# Shaping a minibinder against a Microbotryum SWIM-type protein

An arginine stands out from a loop of the target, bringing a positive charge to a surface otherwise rich in aromatic rings, leucines and prolines. The target is a SWIM-type domain-containing protein from Microbotryum, possibly just one domain of it, and the binder is an 85-residue miniprotein. All structures and binding effects here are computed, and none has been tested by experiment.

Target sequence: MTTPTNVALSTLIASHLASIDSTLTDDHLIVLAHLVGSTNLIVDALHLIDTQGVARLNLPNRQSLYQVSGSTKAYTVHTTPSAASIGRLGFCPCPAFAYSVLKTQQNVLCKHLLAVLICERLDTFVDKQVGLKWLAAWSSGFRTLQQVPPT

Starting binder: MEKYIIVPASEYDKETGYWSFNVFDENGNLVPAVMLDFKSPDIHVYYFDGDVVYGIDELSDEDAEEVLEIAKKVLEKAKEIIAAQ

Folding the sequences together gives this model.
């Protein structure tokens, strides 16, 4: 059960992100750093975006899934725009999300989820179309965009 | 035979014991995702049809039964991937 403080923070973060119109200003970053409670998370999320590590996987029929790739590890990320009012901005399977968001509730997001949410406002995703053949190939093991077999 | 396409959402994390999967229907639509916690008997269920569910106790008994049936299939897929290594 998400704490009342973290419900409020998640709601404010979602509202603040919604106010960003294609350009990220210093004022946006200052407010975001206050709401998130960490400048390091902001810096790390921006680095993931700057290194083109934030991909949008376009599934059949308007669905999207996200893959965020750092230097050594990658994670499939989900967003939940309809759940911000209950303190849930999305889900990432990374260890920081499991520990800091789910277990201890020190944070309301991880750097991977933050990177996706920022990309949604700036439209800075690396886009990839993913069909059923691609999903079937992935069922044998986790793959990044760089690991997709040649056609 | 298989009604679902079960796809890892991450590598297995030896430090935490966590391993996450996404589940798709036969048309490629997302259904509940499951994070398996191999260091404890917990299963985390994530609902993507507009809702995020962090634990099975947040669901009605009927929904929980459906999700647990999907989680059994995810566990079998995880075993298959391990055995193929």
């Amino acid at each position: 059960m998400t704490t009342p403080t973290n419900v409020a923070l998640s709601t404010l973060i979602a509202s603040h992100l919604a106010s960003i119109d294609s350009t990220l200003t210093d004022d946006h970053l200052i407010v975001l750093a206050h709401l998130v409670g960490s400048t390091n998370l902001i810096v790390d999320a921006l680095h993931l975006i700057d290194t083109q590590g934030v991909a949008r996987l376009n599934l059949p029929n308007r669905q999207s899934l996200y893959q965020v790739s750092g230097s050594t590890k990658a994670y499939t990320v989900h967003t939940t725009p309809s759940a911000a009012s209950i303190g849930r901005l999305g889900f990432c399977p990374c260890p920081a999300f499991a520990y800091s968001v789910l277990k201890t509730q020190q944070n309301v997001l991880c750097k991977h989820l933050l990177a996706v949410l920022i990309c949604e406002r700036l439209d800075t995703f690396v886009d990839k179309q993913v069909g059923l053949k691609w999903l079937a190939a992935w069922s044998s093991g986790f793959r990044t965009l760089q690991q997709v077999p040649p056609t | 035979m298989e009604k679902y396409i079960i796809v890892p959402a991450s590598e297995y994390d030896k430090e935490t014991g966590y391993w996450s999967f996404n589940v798709f229907d036969e048309n490629g639509n997302l259904v509940p995702a499951v994070m398996l916690d191999f260091k404890s008997p917990d299963i985390h269920v994530y609902y993507f049809d507009g809702d995020v569910v962090y634990g099975i106790d947040e669901l009605s008994d009927e929904d929980a039964e459906e999700v647990l049936e999907i989680a059994k299939k995810v566990l079998e897929k995880a075993k298959e991937i391990i055995a193929a290594q």

Each design is made from, and compared with, the best so far, called the working design. Mutations are always in the binder.

## 1. F24Q

The binder's Phe24, on its second strand, rests against the target's Leu59 and Leu135. With glutamine there, the design is expected to be a far weaker binder, and it is dropped. No reliable bound arrangement emerges. A polar amide is probably a poor substitute for a ring that covers leucine side chains and shields them from water.

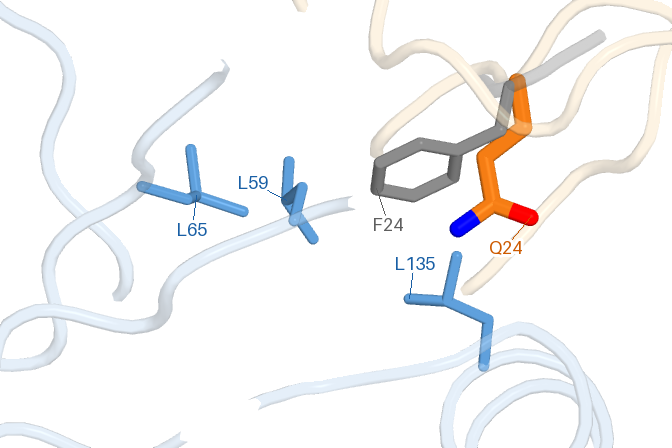
F24Q laid onto the earlier pose near target Leu59, Leu65 and Leu135, with the old side chain gray, the new one orange and target residues blue. Dashes in these pictures mark polar contacts in a single prediction; the text counts only contacts that most of the models share.

## 2. H44F

His44, on the binder's fourth strand, has no consistent partner on the target. The phenylalanine version is expected to be a much stronger binder and becomes the working design. Phe44 nestles against the target's Phe91 and Leu102, a greasy patch that likely suits a nonpolar ring better than a polar one. Elsewhere, binder Tyr46 reaches target His78, and binder Lys77 hydrogen-bonds to the backbone of target Ser139.

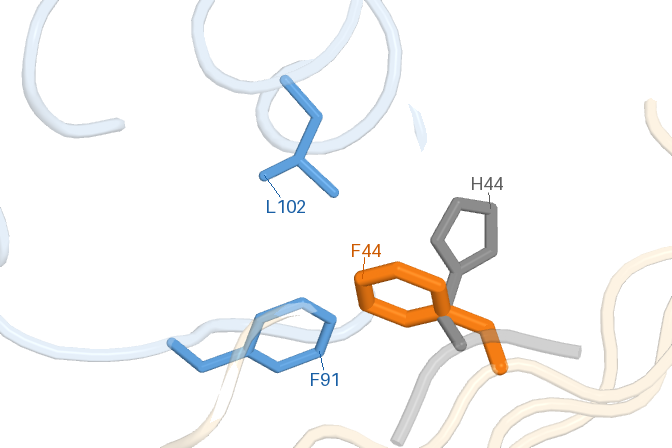
H44F beside target Phe91 and Leu102.

## 3. S10G+M35Q

The binder's Ser10 lies in a loop against target Tyr75 and Pro93, while its Met35, on the third strand, only grazes Pro93. The pair is expected to make a far weaker binder and is not kept. Its placement on the target is uncertain. Glycine may loosen the loop, but this design alone cannot divide the blame.

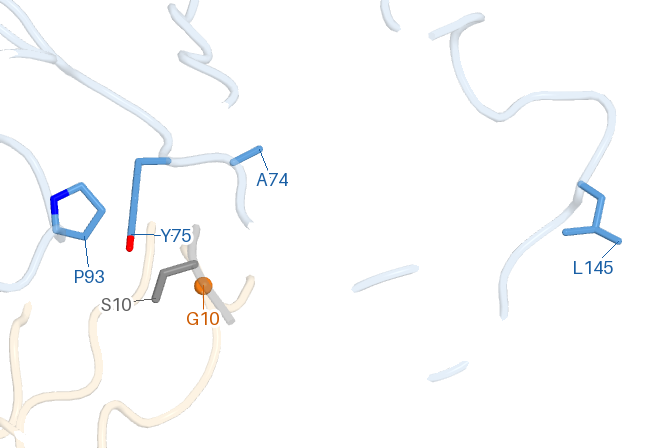
S10G near target Ala74, Tyr75, Pro93 and Leu145.

## 4. M35Q

Here Met35, with its glancing contact to target Pro93, changes alone. A weaker binder is expected, so methionine stays. Gln35 still brushes Pro93, and that contact explains little, although more distant links to target Lys73, Asn61 and Gln63 disappear. The loss is milder than in design 3, suggesting that S10G adds harm of its own there.

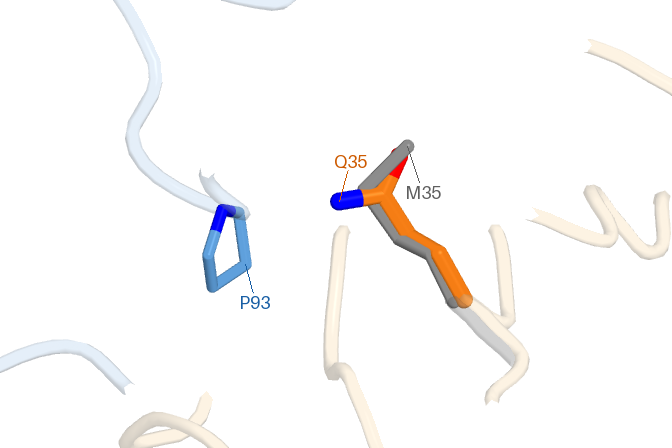
M35Q beside target Pro93.

## 5. S10L+E11G

These neighbors share a binder loop, with Ser10 against target Tyr75 and Pro93, and Glu11 against target Phe142. The result is expected to be a much weaker binder and is set aside. The model finds no convincing way to dock it. Leucine could crowd a spot sized for serine, or glycine could make the loop too flexible.

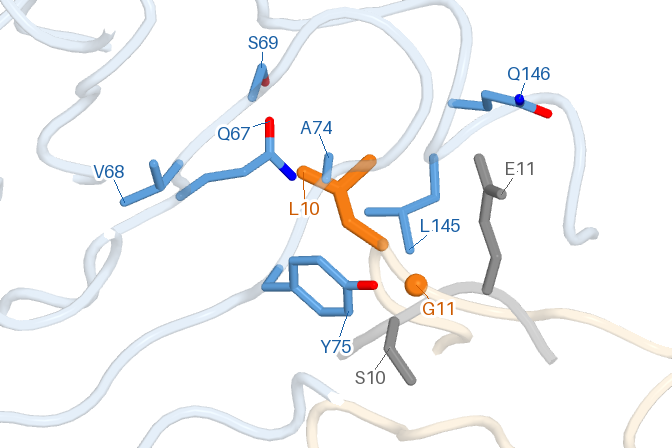
S10L+E11G laid onto the earlier pose, near target residues including Ala74, Tyr75, Leu145 and Gln146.

## 6. I56L

The binder's Ile56 sits in a loop with no lasting target contact. Swapping in leucine leaves predicted binding about the same, and the working design is unchanged. Leu56 also stays clear of the target. A few contacts shift elsewhere, but exchanging similar side chains away from the interface appears to matter little.

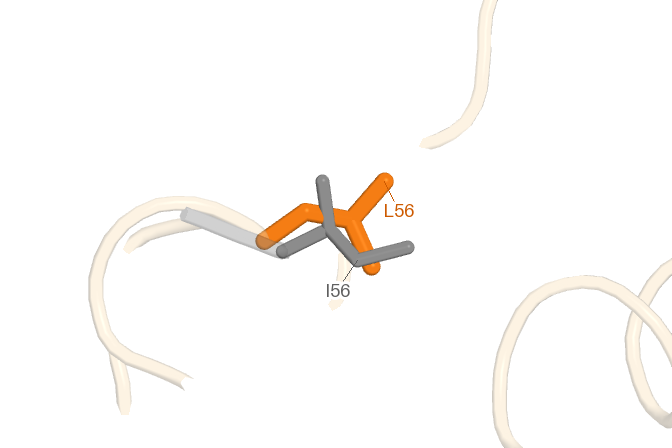
I56L, with no target residue close enough to be drawn.

## 7. E58R

The binder's Glu58 forms a salt bridge from its loop to the target's Arg88. Arginine in its place is expected to give a far weaker binder, so glutamate remains. Arg58 finds no stable partner, and the backbone hydrogen bond between binder Val52 and Arg88 also goes. Reversing the charge probably turns an attraction into a repulsion.

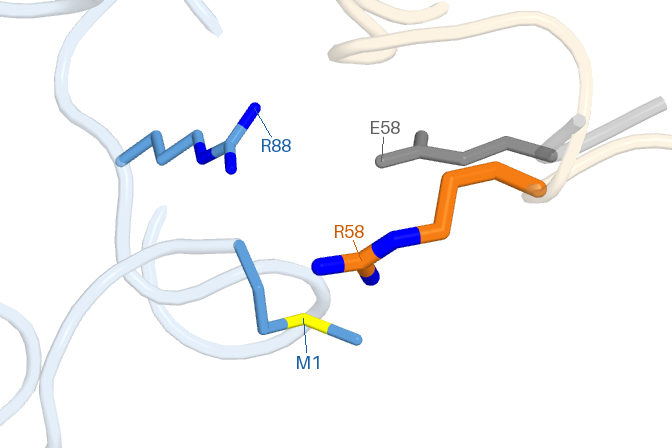
E58R with target Met1 and Arg88.

## 8. S10G+N22S

Binder Ser10 touches target Tyr75 and Pro93, and binder Asn22, on the second strand, hydrogen-bonds to target His78. This combination is expected to be a much weaker binder and goes no further. No trustworthy complex is obtained. The shorter Ser22 may fall short of its partner, but S10G, shared with design 3, is also a suspect.

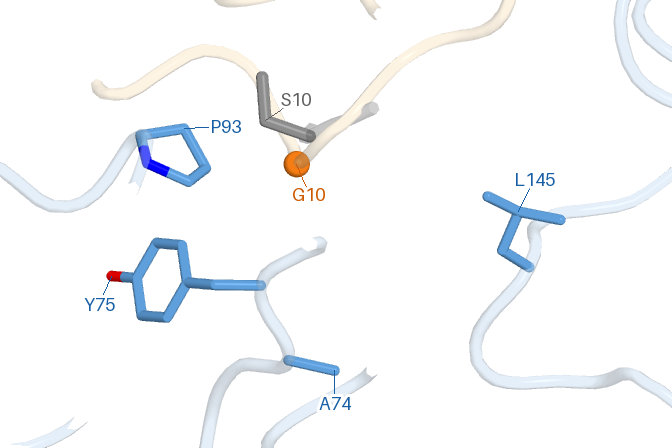
S10G amid target Ala74, Tyr75, Pro93 and Leu145.

## 9. E11F+N29E

In separate binder loops, Glu11 leans on target Phe142 and Asn29 hydrogen-bonds to target Asn61. A far weaker binder is expected, and neither mutation is retained. The binding geometry is too uncertain to read. The bulky ring may not fit, or glutamate, which cannot donate a hydrogen bond as asparagine does, may be the problem.

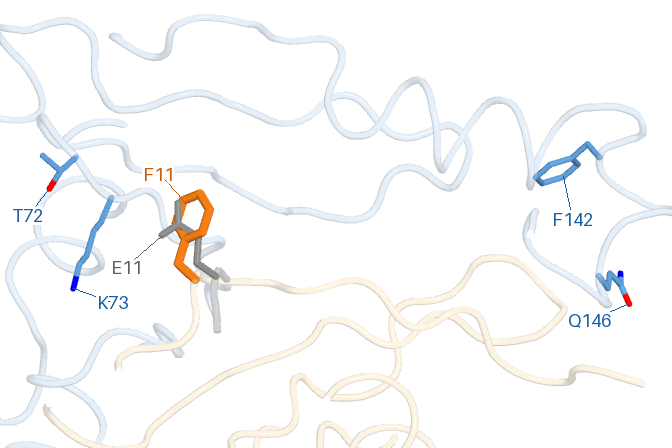
E11F near target Thr72, Lys73, Phe142 and Gln146.

## 10. P8R+F44I

Pro8, on the binder's first strand, skims target Trp138 and Ser139, while Phe44 covers target Phe91 and Leu102. The design is expected to be a much weaker binder and is discarded. It has no dependable docked position. Isoleucine lacks the broad face of phenylalanine, though replacing a rigid proline with a long, charged arginine could matter as much.

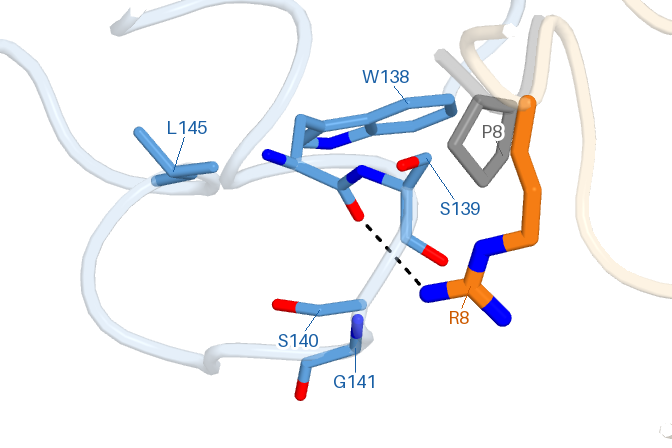
P8R near target Trp138, Ser139, Ser140, Gly141 and Leu145.

## 11. E11P+Y18H

Binder Glu11 contacts target Phe142, and binder Tyr18, on the second strand, contacts target Ala98. Together the mutations are expected to yield a stronger binder, and both join Phe44 in the working design.

Pro11 settles against target Lys73, Tyr75 and Gln146, whereas His18 only brushes Ala98. Binder Tyr12 now forms a backbone-to-backbone hydrogen bond with target Gln147 and touches Val148, and the backbone of binder Ile6 bonds to target Ser139. These gains come with losses at target Pro95 and His78, and of the salt bridge from binder Asp13 to Lys73. Proline may hold the loop in a shape that receives the target's C-terminal tail, but neither mutation is tried alone.

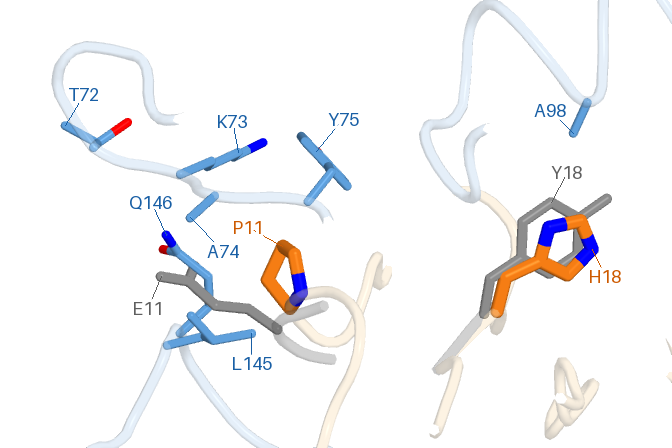
E11P+Y18H with target residues including Lys73, Tyr75, Ala98 and Gln146.

## 12. I5M+K77L

Ile5, on the binder's first strand, meets target Leu135, and Lys77, on its helix, hydrogen-bonds to the backbone of target Ser139. This pairing is expected to be a far weaker binder and is left behind. Where it would sit is unclear. Leucine's side chain cannot make lysine's hydrogen bond, and flexible methionine may fit less snugly than isoleucine.

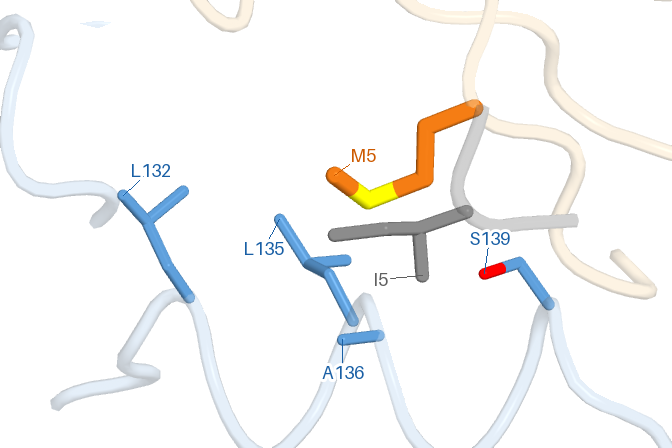
I5M near target Leu132, Leu135, Ala136 and Ser139.

## 13. K77N

Now only binder Lys77, the partner of target Ser139's backbone, is replaced. A much weaker binder is expected, so lysine is kept. Asn77 makes no persistent contact, and binder Tyr12 loses its hold on the target's tail. Polarity alone seems insufficient: the position likely needs lysine's reach, and perhaps its charge.

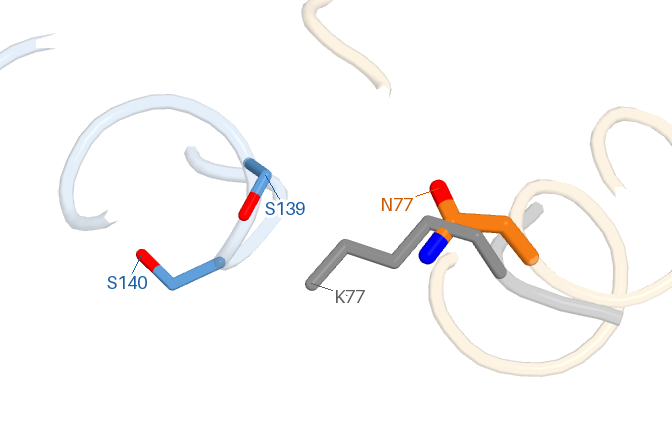
K77N beside target Ser139 and Ser140.

## 14. E58N

Binder Glu58, paired with target Arg88, becomes a neutral asparagine. The design is expected to be a far weaker binder and is not adopted. The salt bridge vanishes, the binder shifts, and Asn58 merely grazes target Met1. Binder Ile6 and Tyr12 lose contacts too. Since no positive charge is introduced, losing the attraction to Arg88 appears costly in itself.

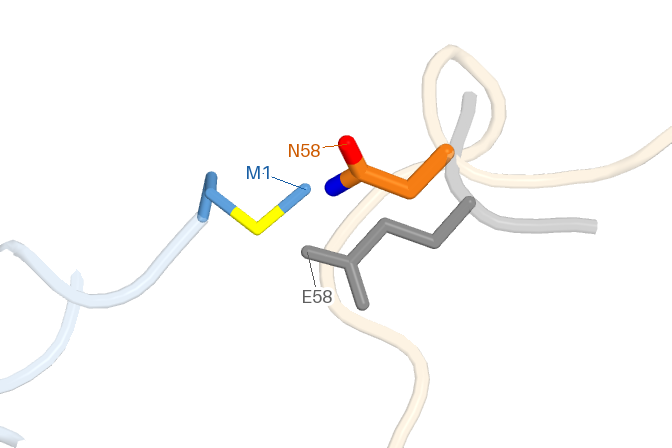
E58N near target Met1, with the old binder laid onto the new pose.

## 15. Y46I+V52T

Tyr46, on the binder's fourth strand, lies against target His78 and Phe91, and Val52, in the following loop, touches target His78, Thr80 and Gly90. Changing both is expected to produce a much weaker binder, and the working design stands. Ile46 keeps only Phe91, while Thr52 touches Thr80 and Arg88 and bonds to the latter through its backbone. Neither covers His78 any longer, a plausible cause that could stem from either mutation.

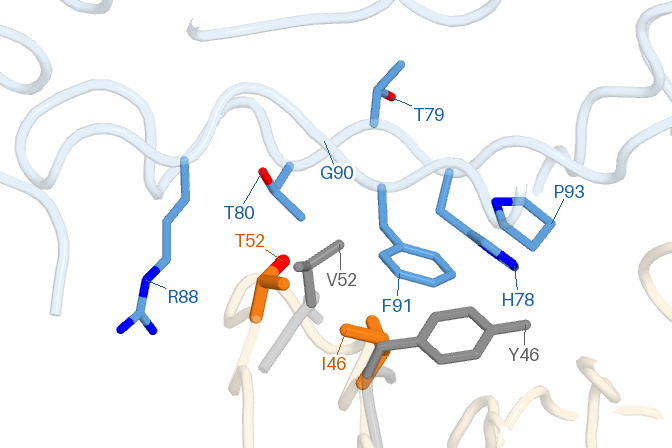
Y46I+V52T with target residues including His78, Thr80, Arg88 and Phe91.

## 16. Y46L+Y47F

Binder Tyr46 spans target His78 and Phe91, and its neighbor Tyr47 also touches His78. A far weaker binder is expected from this pair, which is dropped. Phe47 preserves its contact, but Leu46 reaches only Phe91, and hydrogen bonds to target Asn61, Gln63 and Thr76 are lost. The echo of design 15 points toward position 46, without clearing Y47F.

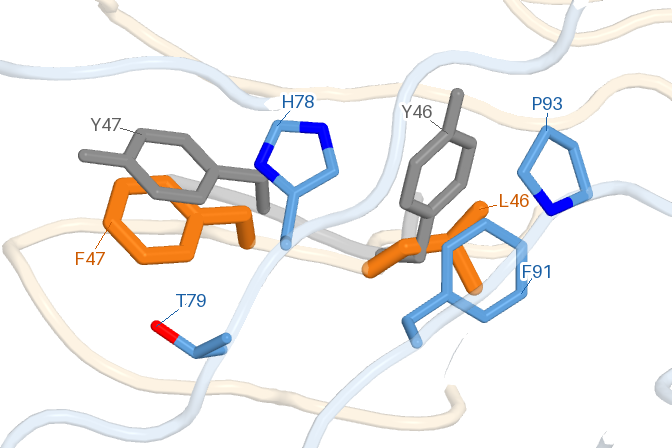
Y46L+Y47F near target His78, Thr79, Phe91 and Pro93.

## 17. I6T+E58D

Binder Ile6 hydrogen-bonds through its backbone to target Ser139, and Glu58 pairs with target Arg88. The design is expected to be a comparable binder, so it does not replace the working design. Thr6 keeps the backbone bond and Asp58 keeps the salt bridge, suggesting that charge matters more than length at position 58. Binder Tyr12 lets go of the target's tail with no clear net cost, so those contacts may not be essential.

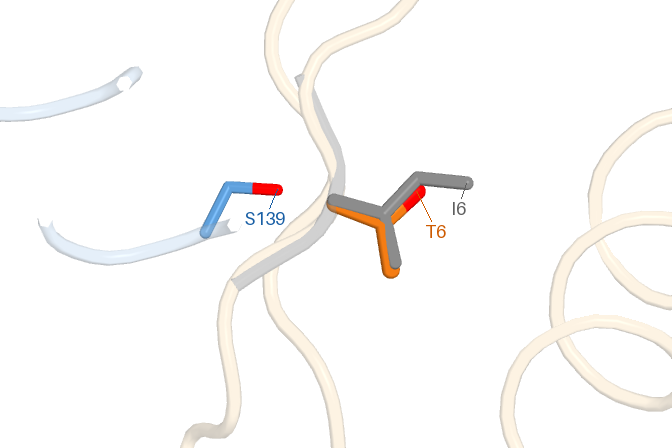
I6T beside target Ser139.

## 18. Y46H

Binder Tyr46, against target His78 and Phe91, is now changed alone. With histidine, a much weaker binder is expected, and tyrosine stays. The model cannot place this design with confidence. Taken with the isoleucine and leucine variants, this suggests that neither a small polar ring nor an aliphatic chain replaces tyrosine's broad aromatic surface.

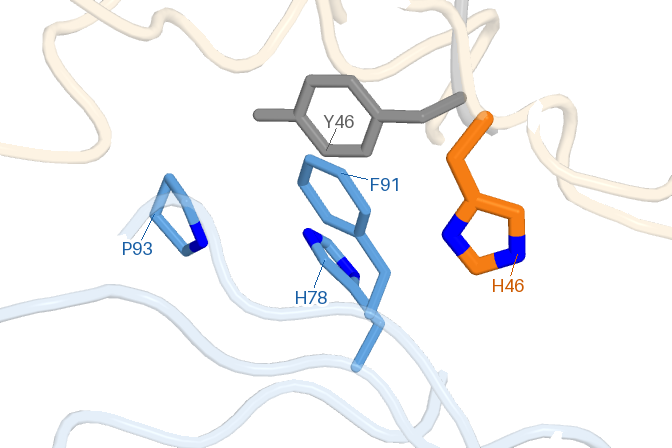
Y46H near target His78, Phe91 and Pro93.

## The final design

The best overall is design 11, carrying H44F+E11P+Y18H. It has a confidently modeled interface and is expected to be a far stronger binder than the starting design.

Final binder: MEKYIIVPASPYDKETGHWSFNVFDENGNLVPAVMLDFKSPDIFVYYFDGDVVYGIDELSDEDAEEVLEIAKKVLEKAKEIIAAQ

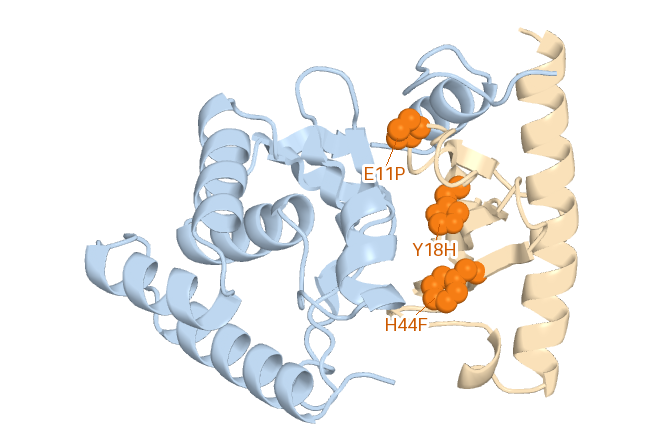
The final complex, with the target pale blue, the binder pale orange and side chains that differ from the start as orange spheres.

## What this target wants

The predictions favor large aromatic side chains over the target's hydrophobic patches: binder Phe44 against Phe91 and Leu102, Tyr46 across His78 and Phe91, and Phe24 against Leu59 and Leu135. They also favor an acidic residue, glutamate or apparently aspartate, at binder position 58 facing target Arg88, and a long lysine at position 77 reaching the backbone of target Ser139.

Proline at binder position 11 and histidine at 18 are favored as a pair. Keeping Met35 is preferred for less obvious reasons, and keeping Ser10 seems prudent, though it is never changed alone. The changes to avoid, by these predictions, are smaller or more polar replacements for the key rings, a neutral or positive residue opposite Arg88, and a shorter side chain in place of Lys77.